# Substitutions in an antibody Fv modelled against a DUF222 protein

Target, a DUF222 domain-containing protein from Microbacteriaceae (possibly a single domain): MTTHTDELERTIASDPVLSDEAHAAEVYLARTLAAELDRQAVRGDLQTRTIATYAGTLGALRRVVRDERARRLRESARETRPASRLAMIQAQAAKVAAPGS

Starting Fv: VH: QVQLVQSGAEVKKPGASVKVSCKASGYTSTVSLVSWVRQAPGQGIEWMGWIINNGGFTNYAQKVQGRVTMTTDRSTSTAYMDLRSLRSDDTAVYYCARDVFEFTRPNIMSPKNEVWGQGTTVTVSS VL: DVVMTQSPLSLPVTLGQPASISCRSSQSLLYSDGDNSLNWFQQRPGQSPRRLIYKASNLASGVPDRFSGSGSGTDFTLKISRVEAEDVGFYYCMQDSRSPWTFGGGTKVEIK

The two are predicted to dock like this:
């Protein structure tokens, strides 16, 4: 028997972008709603408002993944050019040189 | 303006399956809900369930538990309702209806732009 | 399940006169924010259902203002201020606060 929480965790695991702190609030809300839906299901008291809110939140998370995958495809095309590879090497070097890291 | 066109009438024997389609004309990039209801001859309306087109999130009526699967195909803007292990009391007209959810705080659903399919008659006879 | 009970089951009406349909739910449909998850549907002969009213009293898009909904909690009313020939058909109340969503048994409106 699959819970909403189990399905949500598979969705979150499908792309590391959903582990980024930039999306932490939406992911926390989704986890809260999935857990509440699971409690409602056990009670036999599934509420339409909870279902609808979770569905909207899940849709937002899926848009985040879709947008990030599109961004990666654009960056991958750039990385095959010598200038883009050099810029990437330079950016990585700057990160290693940052204080305290 | 969105219109929903459902698949044609079906005649089935008990134990068979039926898959009804519900195709939306027009583009939708928003989260939408497709509800399925049915109406047996001379009877009232019975809710069967709904599916959210973004991610396949479903909610089914207990009366059809284990026998129904609702799916969507976003590339064709089509929703499907697959009902298995058909019985004579599944004879009905099946309707789909589509709403676009307005996600607002305090998270209250308000169905807007609701549109219905024309109905699909499914007859289950031995 | 939330049981929805309509009355009357049959409602013969005179053109131009008002009509009233009652719906009672076995559980309160009132949310803490004051909204009621009660809907009214119309089904004309040979047609698909059409939502007339949502949240007990809100007119759905494109519905004539001769239709109105009222009530709260467990008791609700659909009114037609002046019945027209096109209003013939079945009317259903429906709750969508709890799964499963449930409909009333229907009221047949016909011209006498």
């Amino acid at each position: 028997m699959t819970t909403h929480t189990d399905e949500l965790e598979r969705t979150i695991a499908s792309d590391p972008v959903l582990s980024d702190e930039a999306h932490a609030a939406e992911v926390y809300l989704a986890r809260t709603l999935a857990a509440e839906l699971d409690r409602q299901a056990v009670r036999g008291d599934l509420q339409t408002r909870t279902i609808a809110t979770y569905a909207g939140t899940l849709g937002a998370l899926r848009r985040v993944v879709r947008d990030e995958r599109a961004r990666r495809l654009r960056e991958s095309a750039r990385e095959t050019r010598p200038a883009s590879r050099l810029a990437m090497i330079q950016a990585q070097a700057a990160k290693v040189a940052a204080p305290g890291s | 303006q969105v219109q929903l066109v459902q698949s044609g009438a079906e005649v089935k024997k008990p134990g068979a399956s039926v898959k009804v389609s519900c195709k939306a004309s027009g583009y939708t990039s928003t989260v939408s809900l497709v509800s399925w209801v049915r109406q047996a001859p001379g009877q009232g309306i019975e809710w069967m369930g709904w599916i959210i087109n973004n991610g396949g999130f479903t909610n089914y009526a207990q009366k059809v538990q284990g026998r129904v699967t609702m799916t969507t195909d976003r590339s064709t803007s089509t929703a499907y309702m697959d009902l298995r292990s058909l019985r004579s009391d599944d004879t009905a007209v099946y309707y789909c209806a589509r709403d676009v959810f307005e996600f607002t705080r305090p998270n209250i659903m308000s169905p807007k732009n609701e549109v219905w399919g024309q109905g699909t008659t499914v007859t289950v006879s031995s | 399940d939330v049981v929805m009970t309509q009355s009357p089951l049959s409602l013969p009406v005179t053109l131009g006169q008002p009509a009233s349909i009652s719906c009672r739910s076995s559980q309160s449909l009132l949310y803490s924010d004051g909204d009621n998850s009660l809907n009214w549907f119309q089904q004309r002969p040979g047609q698909s259902p059409r939502r007339l009213i949502y949240k007990a009293s809100n007119l759905a898009s494109g519905v004539p203002d001769r239709f109105s909904g009222s009530g709260s909690g467990t008791d609700f009313t659909l009114k037609i201020s002046r019945v027209e020939a096109e209003d013939v058909g079945f009317y259903y109340c429906m709750q969508d606060s709890r799964s499963p969503w449930t409909f009333g048994g229907g009221t047949k409106v016909e011209i006498k």

The site centres on a target loop, D45 to Q47, and the helix that follows from T48. Binder residues carry HC or LC for heavy or light chain and are numbered sequentially along each chain; residues without a prefix belong to the target. At the start, CDR-L3 lies along the loop and T48, CDR-L1 meets R49, and CDR-H2 and CDR-H3 cover I51, A52 and A55.

All structures and outcomes here are computed, and none has been tested at the bench. Each mutant is compared with the parent, the best design up to that point.

## 1. LC D33H

LC D33H gives a predicted loss. In the parent, this CDR-L1 aspartate forms a salt bridge with R49. Histidine is mostly neutral and cannot supply the same charge pairing, a likely cause, although the mutant has no reliable pose to inspect.

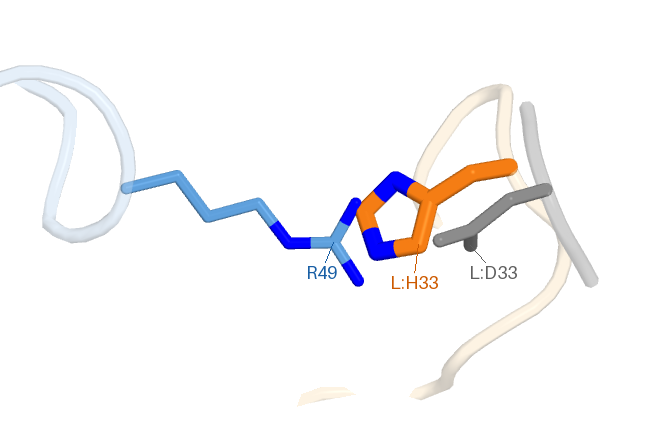
LC D33H beside R49 on the parent's pose, with the old side chain gray, the new one orange and target residues blue. Each close-up shows one of several predicted models, with close polar atoms joined by dashes; the discussion ignores those that don't recur across predictions.

## 2. HC F103T

HC F103T is inferior by the score. The CDR-H3 phenylalanine makes no consistent contact with the target, yet a small, branched threonine leaves the complex uncertain. The contacts do not explain this loss.

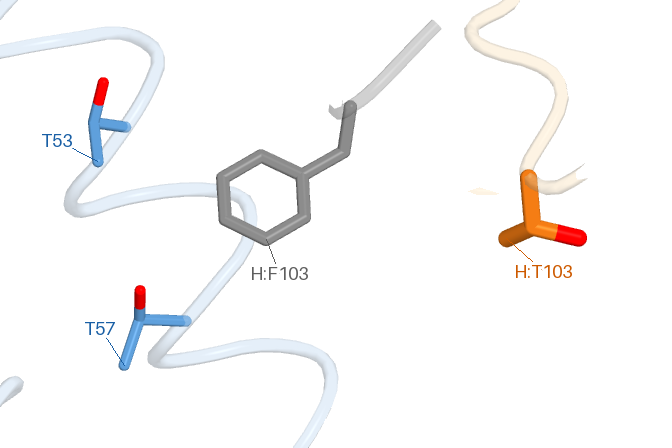
HC F103T near T53 and T57, overlaid on the parent's pose.

## 3. LC D33Y

A predicted loss follows from LC D33Y. The salt bridge to R49 is again removed, and the Fv cannot be placed with confidence. Tyrosine could in principle stack against arginine, but two aromatic replacements now suggest that this position needs its negative charge.

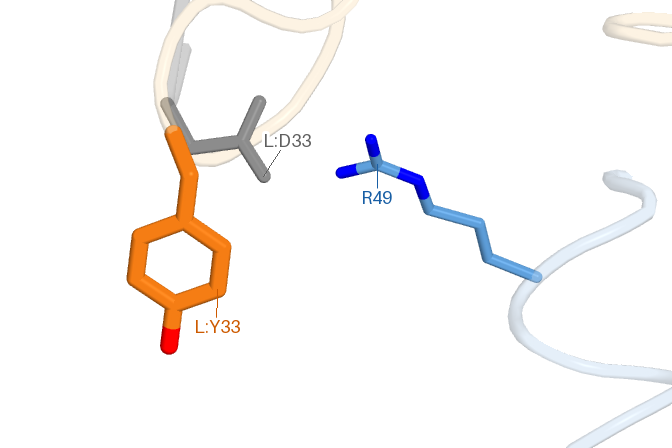
LC D33Y and R49, drawn on the parent's pose.

## 4. LC S97L

LC S97L is superior by the score and becomes the parent. The CDR-L3 serine makes a backbone-to-backbone hydrogen bond with T48, whereas leucine only grazes G44 through Q47. The Fv shifts: HC W50 now rests on L46, HC I52 reaches I51, and HC N54 hydrogen-bonds to the A55 backbone. The benefit probably comes from this reseating more than from leucine's own contacts.

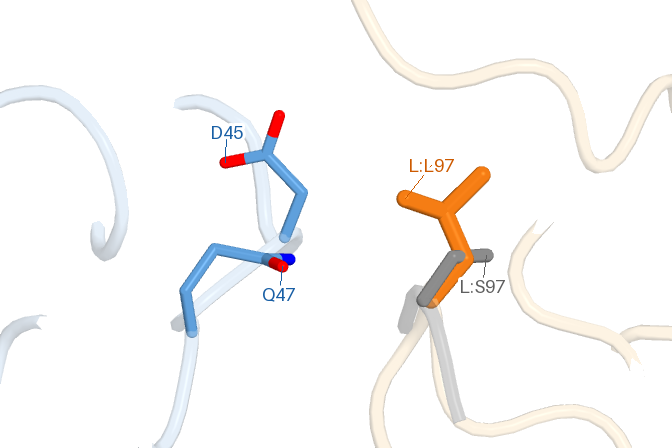
LC S97L near D45 and Q47, with the earlier binder overlaid on the mutant's pose.

## 5. HC I52Y

With HC I52Y the outcome is a predicted loss. Isoleucine in CDR-H2 lies against I51, pairing two aliphatic side chains. The tyrosine mutant has no dependable pose; its long, rigid ring may fit poorly so close to the helix.

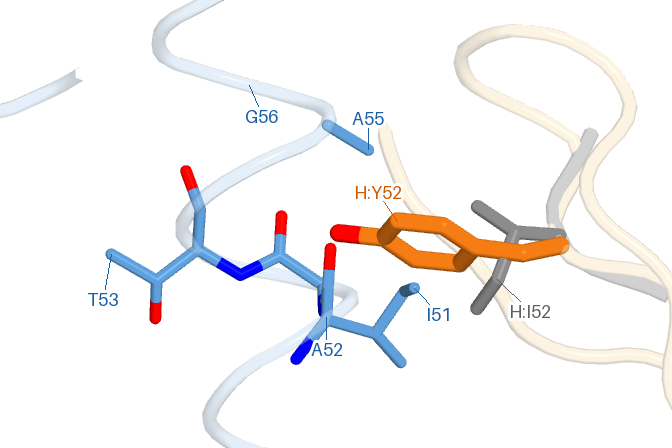
HC I52Y on the parent's pose, facing I51, A52, T53, A55 and G56.

## 6. HC L33T

HC L33T produces a large predicted loss. The CDR-H1 leucine packs against T48, and with threonine the placement of the Fv becomes uncertain. A shorter, more polar side chain plausibly leaves this spot underfilled.

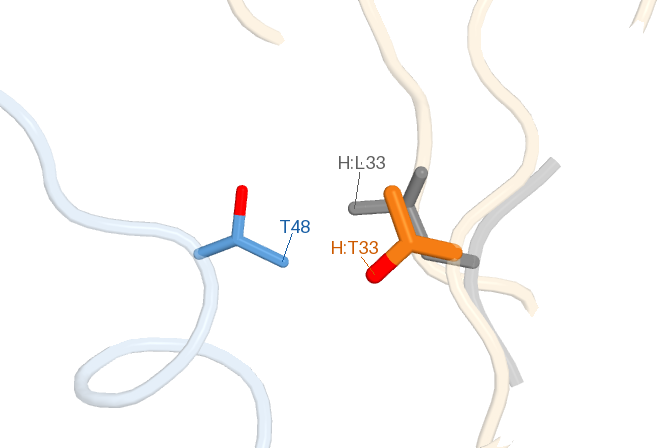
HC L33T next to T48.

## 7. LC W101R

LC W101R is far inferior by the score. The CDR-L3 tryptophan lies against T48, while the arginine mutant yields no trustworthy complex. Replacing a flat ring with a flexible cation may be costly here, particularly one residue away from the target's own R49.

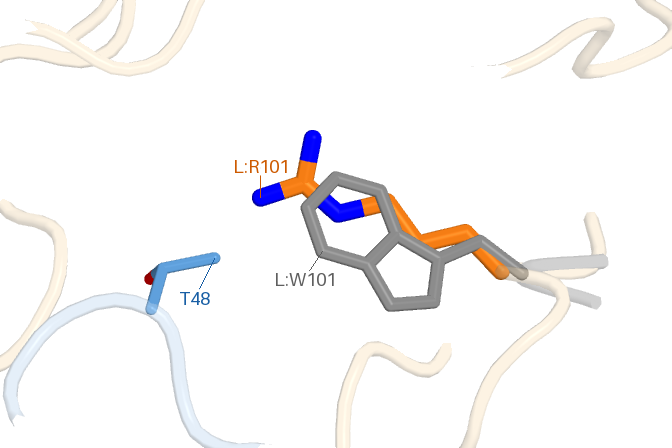
LC W101R and T48, shown on the parent's pose.

## 8. HC M109Q

HC M109Q registers a predicted loss. Methionine in CDR-H3 rests on T53; glutamine instead hydrogen-bonds to T48 and leans on R49, while HC F103 picks up A52. These new contacts apparently do not make up for losing the nonpolar cover over T53.

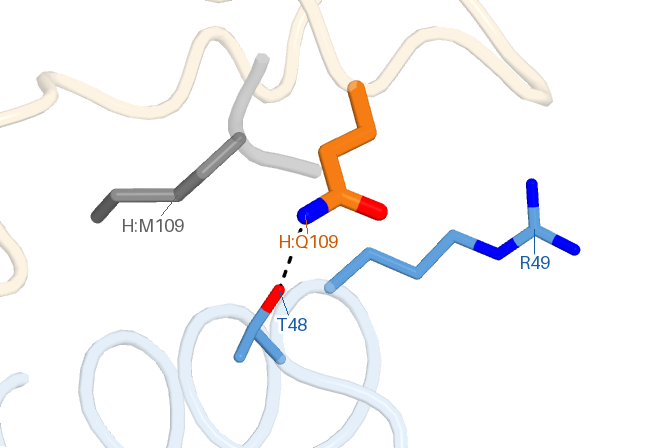
HC M109Q with T48 and R49, the earlier binder overlaid on the mutant's pose.

## 9. HC V31T

The mutant HC V31T is inferior by the score. The CDR-H1 valine sits against A52, but threonine only brushes G56. The two side chains have nearly the same shape, so the likely problem is polarity: a hydroxyl is a poor partner for alanine's methyl group.

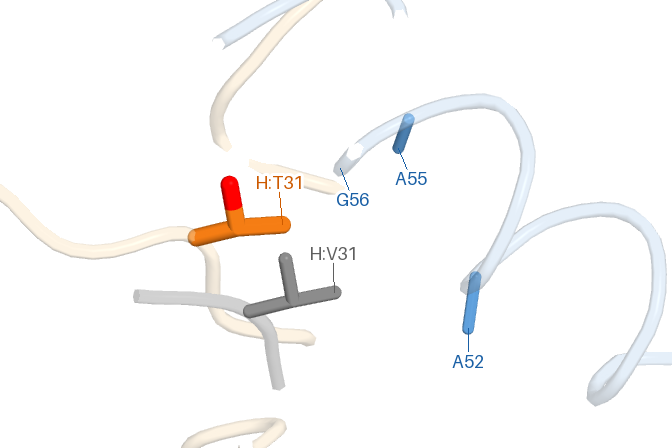
HC V31T opposite A52, A55 and G56.

## 10. LC Y31L

LC Y31L brings a predicted loss. The CDR-L1 tyrosine spans D45 and Q47, whereas leucine keeps only Q47. The Fv moves, and HC I52 gains contact with A52. Tyrosine's reach and polar tip seem better suited to this polar loop than a short hydrocarbon branch.

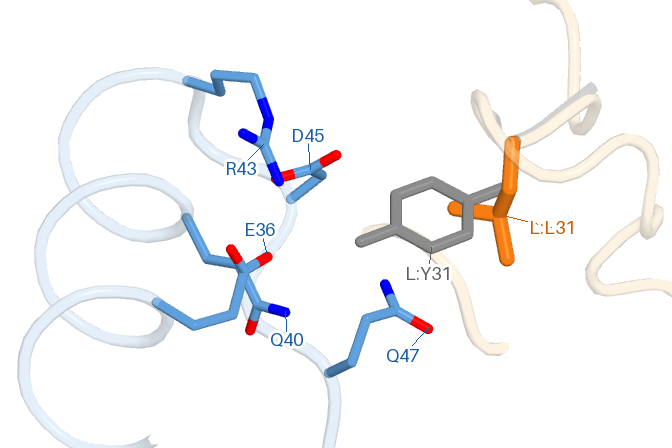
LC Y31L with E36, Q40, R43, D45 and Q47.

## 11. LC W101H

LC W101H delivers a large predicted gain and is carried forward. In the parent, tryptophan only packs against T48; histidine both packs and forms a hydrogen bond there. CDR-H3 also engages further, with HC F103 on G56, HC P111 on R49, and a backbone hydrogen bond between HC M109 and R49.

Taken with mutant 7, this suggests that polarity alone is insufficient. A compact ring able to hydrogen-bond suits T48, and its smaller size may let the neighbouring loop settle closer.

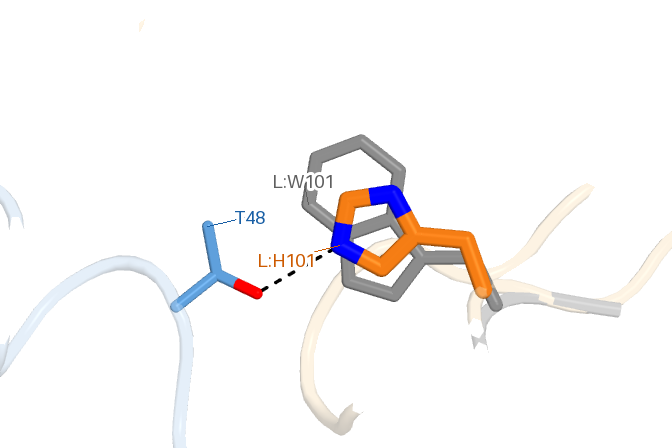
LC W101H at T48, with the earlier binder laid onto the mutant's pose.

## 12. HC F101Y

HC F101Y is about level with the parent by the score and is not kept. Either ring at this CDR-H3 position packs against A52. The added hydroxyl finds no evident partner and seems to cost little.

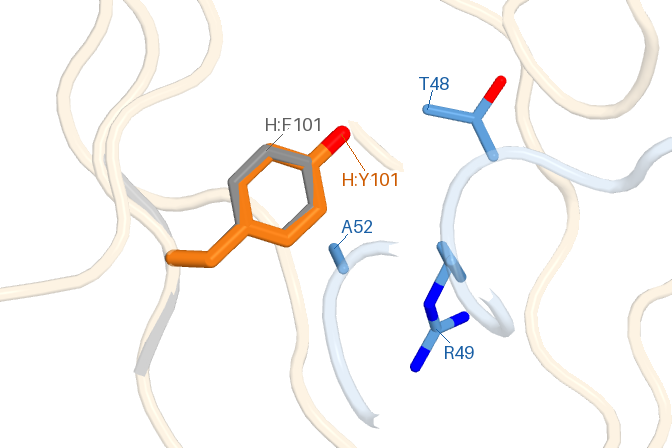
HC F101Y beside T48, R49 and A52.

## 13. HC L33V + HC I52V + LC D35Y

Together, HC L33V + HC I52V + LC D35Y give a predicted loss. HC V33 packs on T48, which leucine only skims in this parent, and HC V52 retains I51. In CDR-L1, LC Y35 gives up the aspartate's salt bridge to R49 and finds no lasting contact.

HC W50 gains T48 and LC R98 hydrogen-bonds to the R43 backbone, but CDR-H3 loses its G56 contact and hydrogen bonds to T53 and R49. A looser hold around R49 is a plausible cause, though no single substitution can be blamed.

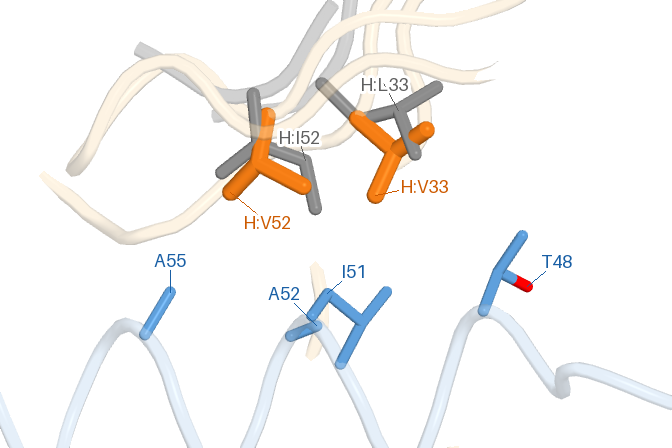
HC I52V and HC L33V with T48, I51, A52 and A55.

## 14. HC I52W + HC S110T + LC S99I

The combination HC I52W + HC S110T + LC S99I is far inferior by the score. HC W52 leaves I51 for A52 and A55, and HC T110 in CDR-H3 drops the serine's hydrogen bond to R49. LC I99 preserves the CDR-L3 backbone bond to L46 and adds packing on L46 and I51.

New contacts appear at T48 and R62, while HC W50 loses L46, HC F101 loses A52, and HC M109 loses its backbone bond to R49. Bulk at HC 52 may disturb the fit, as suspected for tyrosine, but the three effects cannot be separated.

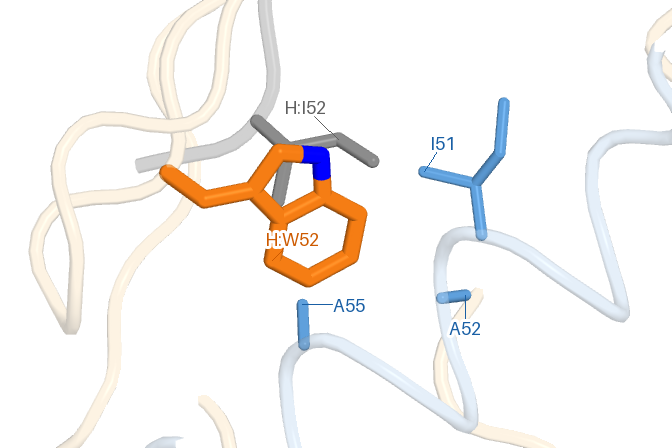
HC I52W against I51, A52 and A55.

## 15. HC F103R + LC S37D + LC R98K

HC F103R + LC S37D + LC R98K yields a predicted gain, and all three pass into the parent. HC R103 trades packing on G56 for a hydrogen bond to T57. In CDR-L1, LC D37 forms a salt bridge with R49, which serine hardly reaches. LC K98 in CDR-L3 keeps the salt bridge to D45 and adds packing against it.

HC F101 gains R49, while LC H101 loses its packing on T48 and LC D35 its bridge to R49. The arginine thus exchanges one acidic partner for another. Better-placed polar contacts may explain the gain, but the credit belongs to the set.

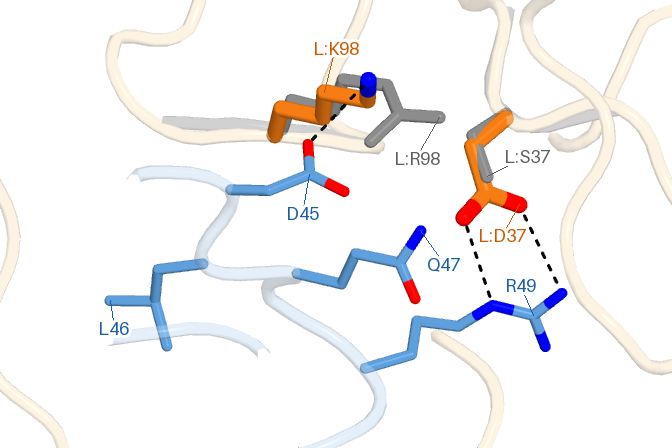
LC R98K and LC S37D with D45, L46, Q47 and R49.

## 16. LC D35N

LC D35N makes no clear difference by the score, so aspartate stays. Both side chains sit at the fringe of R49. LC S99 gains packing on L46, while HC F101 loses R49 and LC Y31 loses Q47 and a hydrogen bond to T50. With LC D33 and LC D37 serving R49, a third negative charge appears dispensable.

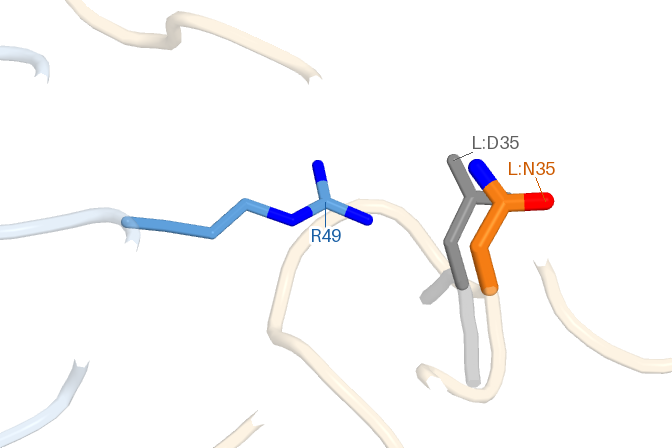
LC D35N near R49.

## 17. HC F101L

HC F101L leaves the prediction essentially unchanged and is not adopted. Phenylalanine covers R49 and A52, while leucine makes only a faint contact with A52. HC L33 and HC W50 gain T48 and LC L97 gains Q47, as HC V31 loses A52, HC W50 loses L46 and HC N54 loses its packing on A55. These shifts seem to balance out.

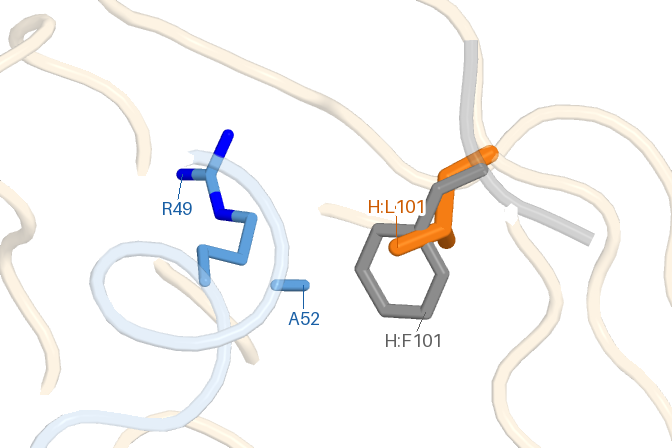
HC F101L with R49 and A52.

## What the target wants

The best design is mutant 15, carrying HC F103R + LC S37D + LC S97L + LC R98K + LC W101H. It shows a large predicted gain over the start, and its interface is modelled with confidence.

Final Fv: VH: QVQLVQSGAEVKKPGASVKVSCKASGYTSTVSLVSWVRQAPGQGIEWMGWIINNGGFTNYAQKVQGRVTMTTDRSTSTAYMDLRSLRSDDTAVYYCARDVFERTRPNIMSPKNEVWGQGTTVTVSS VL: DVVMTQSPLSLPVTLGQPASISCRSSQSLLYSDGDNDLNWFQQRPGQSPRRLIYKASNLASGVPDRFSGSGSGTDFTLKISRVEAEDVGFYYCMQDLKSPHTFGGGTKVEIK

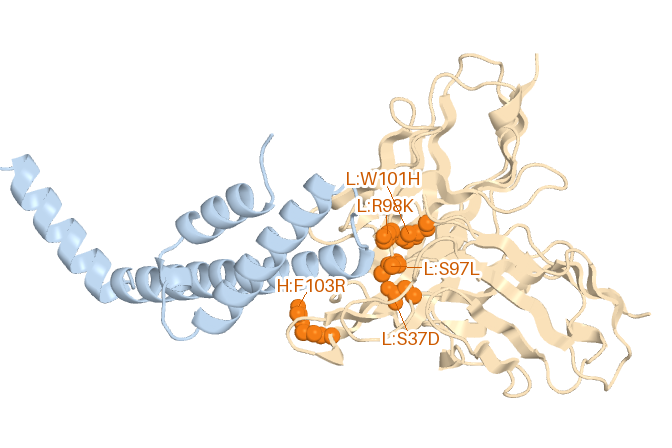
The final complex, with the target pale blue, the binder pale orange and side chains that differ from the start as orange spheres.

The predictions favor a binder organised around T48 and R49. T48 takes a hydrogen bond from the compact ring of LC H101 and backbone bonds from LC D96 and LC L97. R49 pairs with the acids LC D33 and LC D37, and is further held by HC M109, HC S110 and HC P111. Along the target loop, LC K98 answers the charge of D45, LC S99 bonds to the L46 backbone, and LC Y31 reaches Q47 and T50.

On the helix, the models favor nonpolar side chains: HC V31 on A52, HC I52 on I51, and HC M109 on T53. HC W50 covers L46 and I51, and HC F57 spans H4, I51, Y54 and A55. HC N54 and HC R103 add hydrogen bonds to the A55 backbone and T57, though the arginine is only tested in combination. HC 101 tolerates tyrosine or leucine, and LC 35 accepts asparagine once LC D37 is present.

The predictions disfavor removing the acid at LC 33, arginine at LC 101, leucine at LC 31, threonine at HC 103 and large aromatics at HC 52. They also weigh against the polar replacements tried at HC 31, HC 33 and HC 109, even where one adds a hydrogen bond.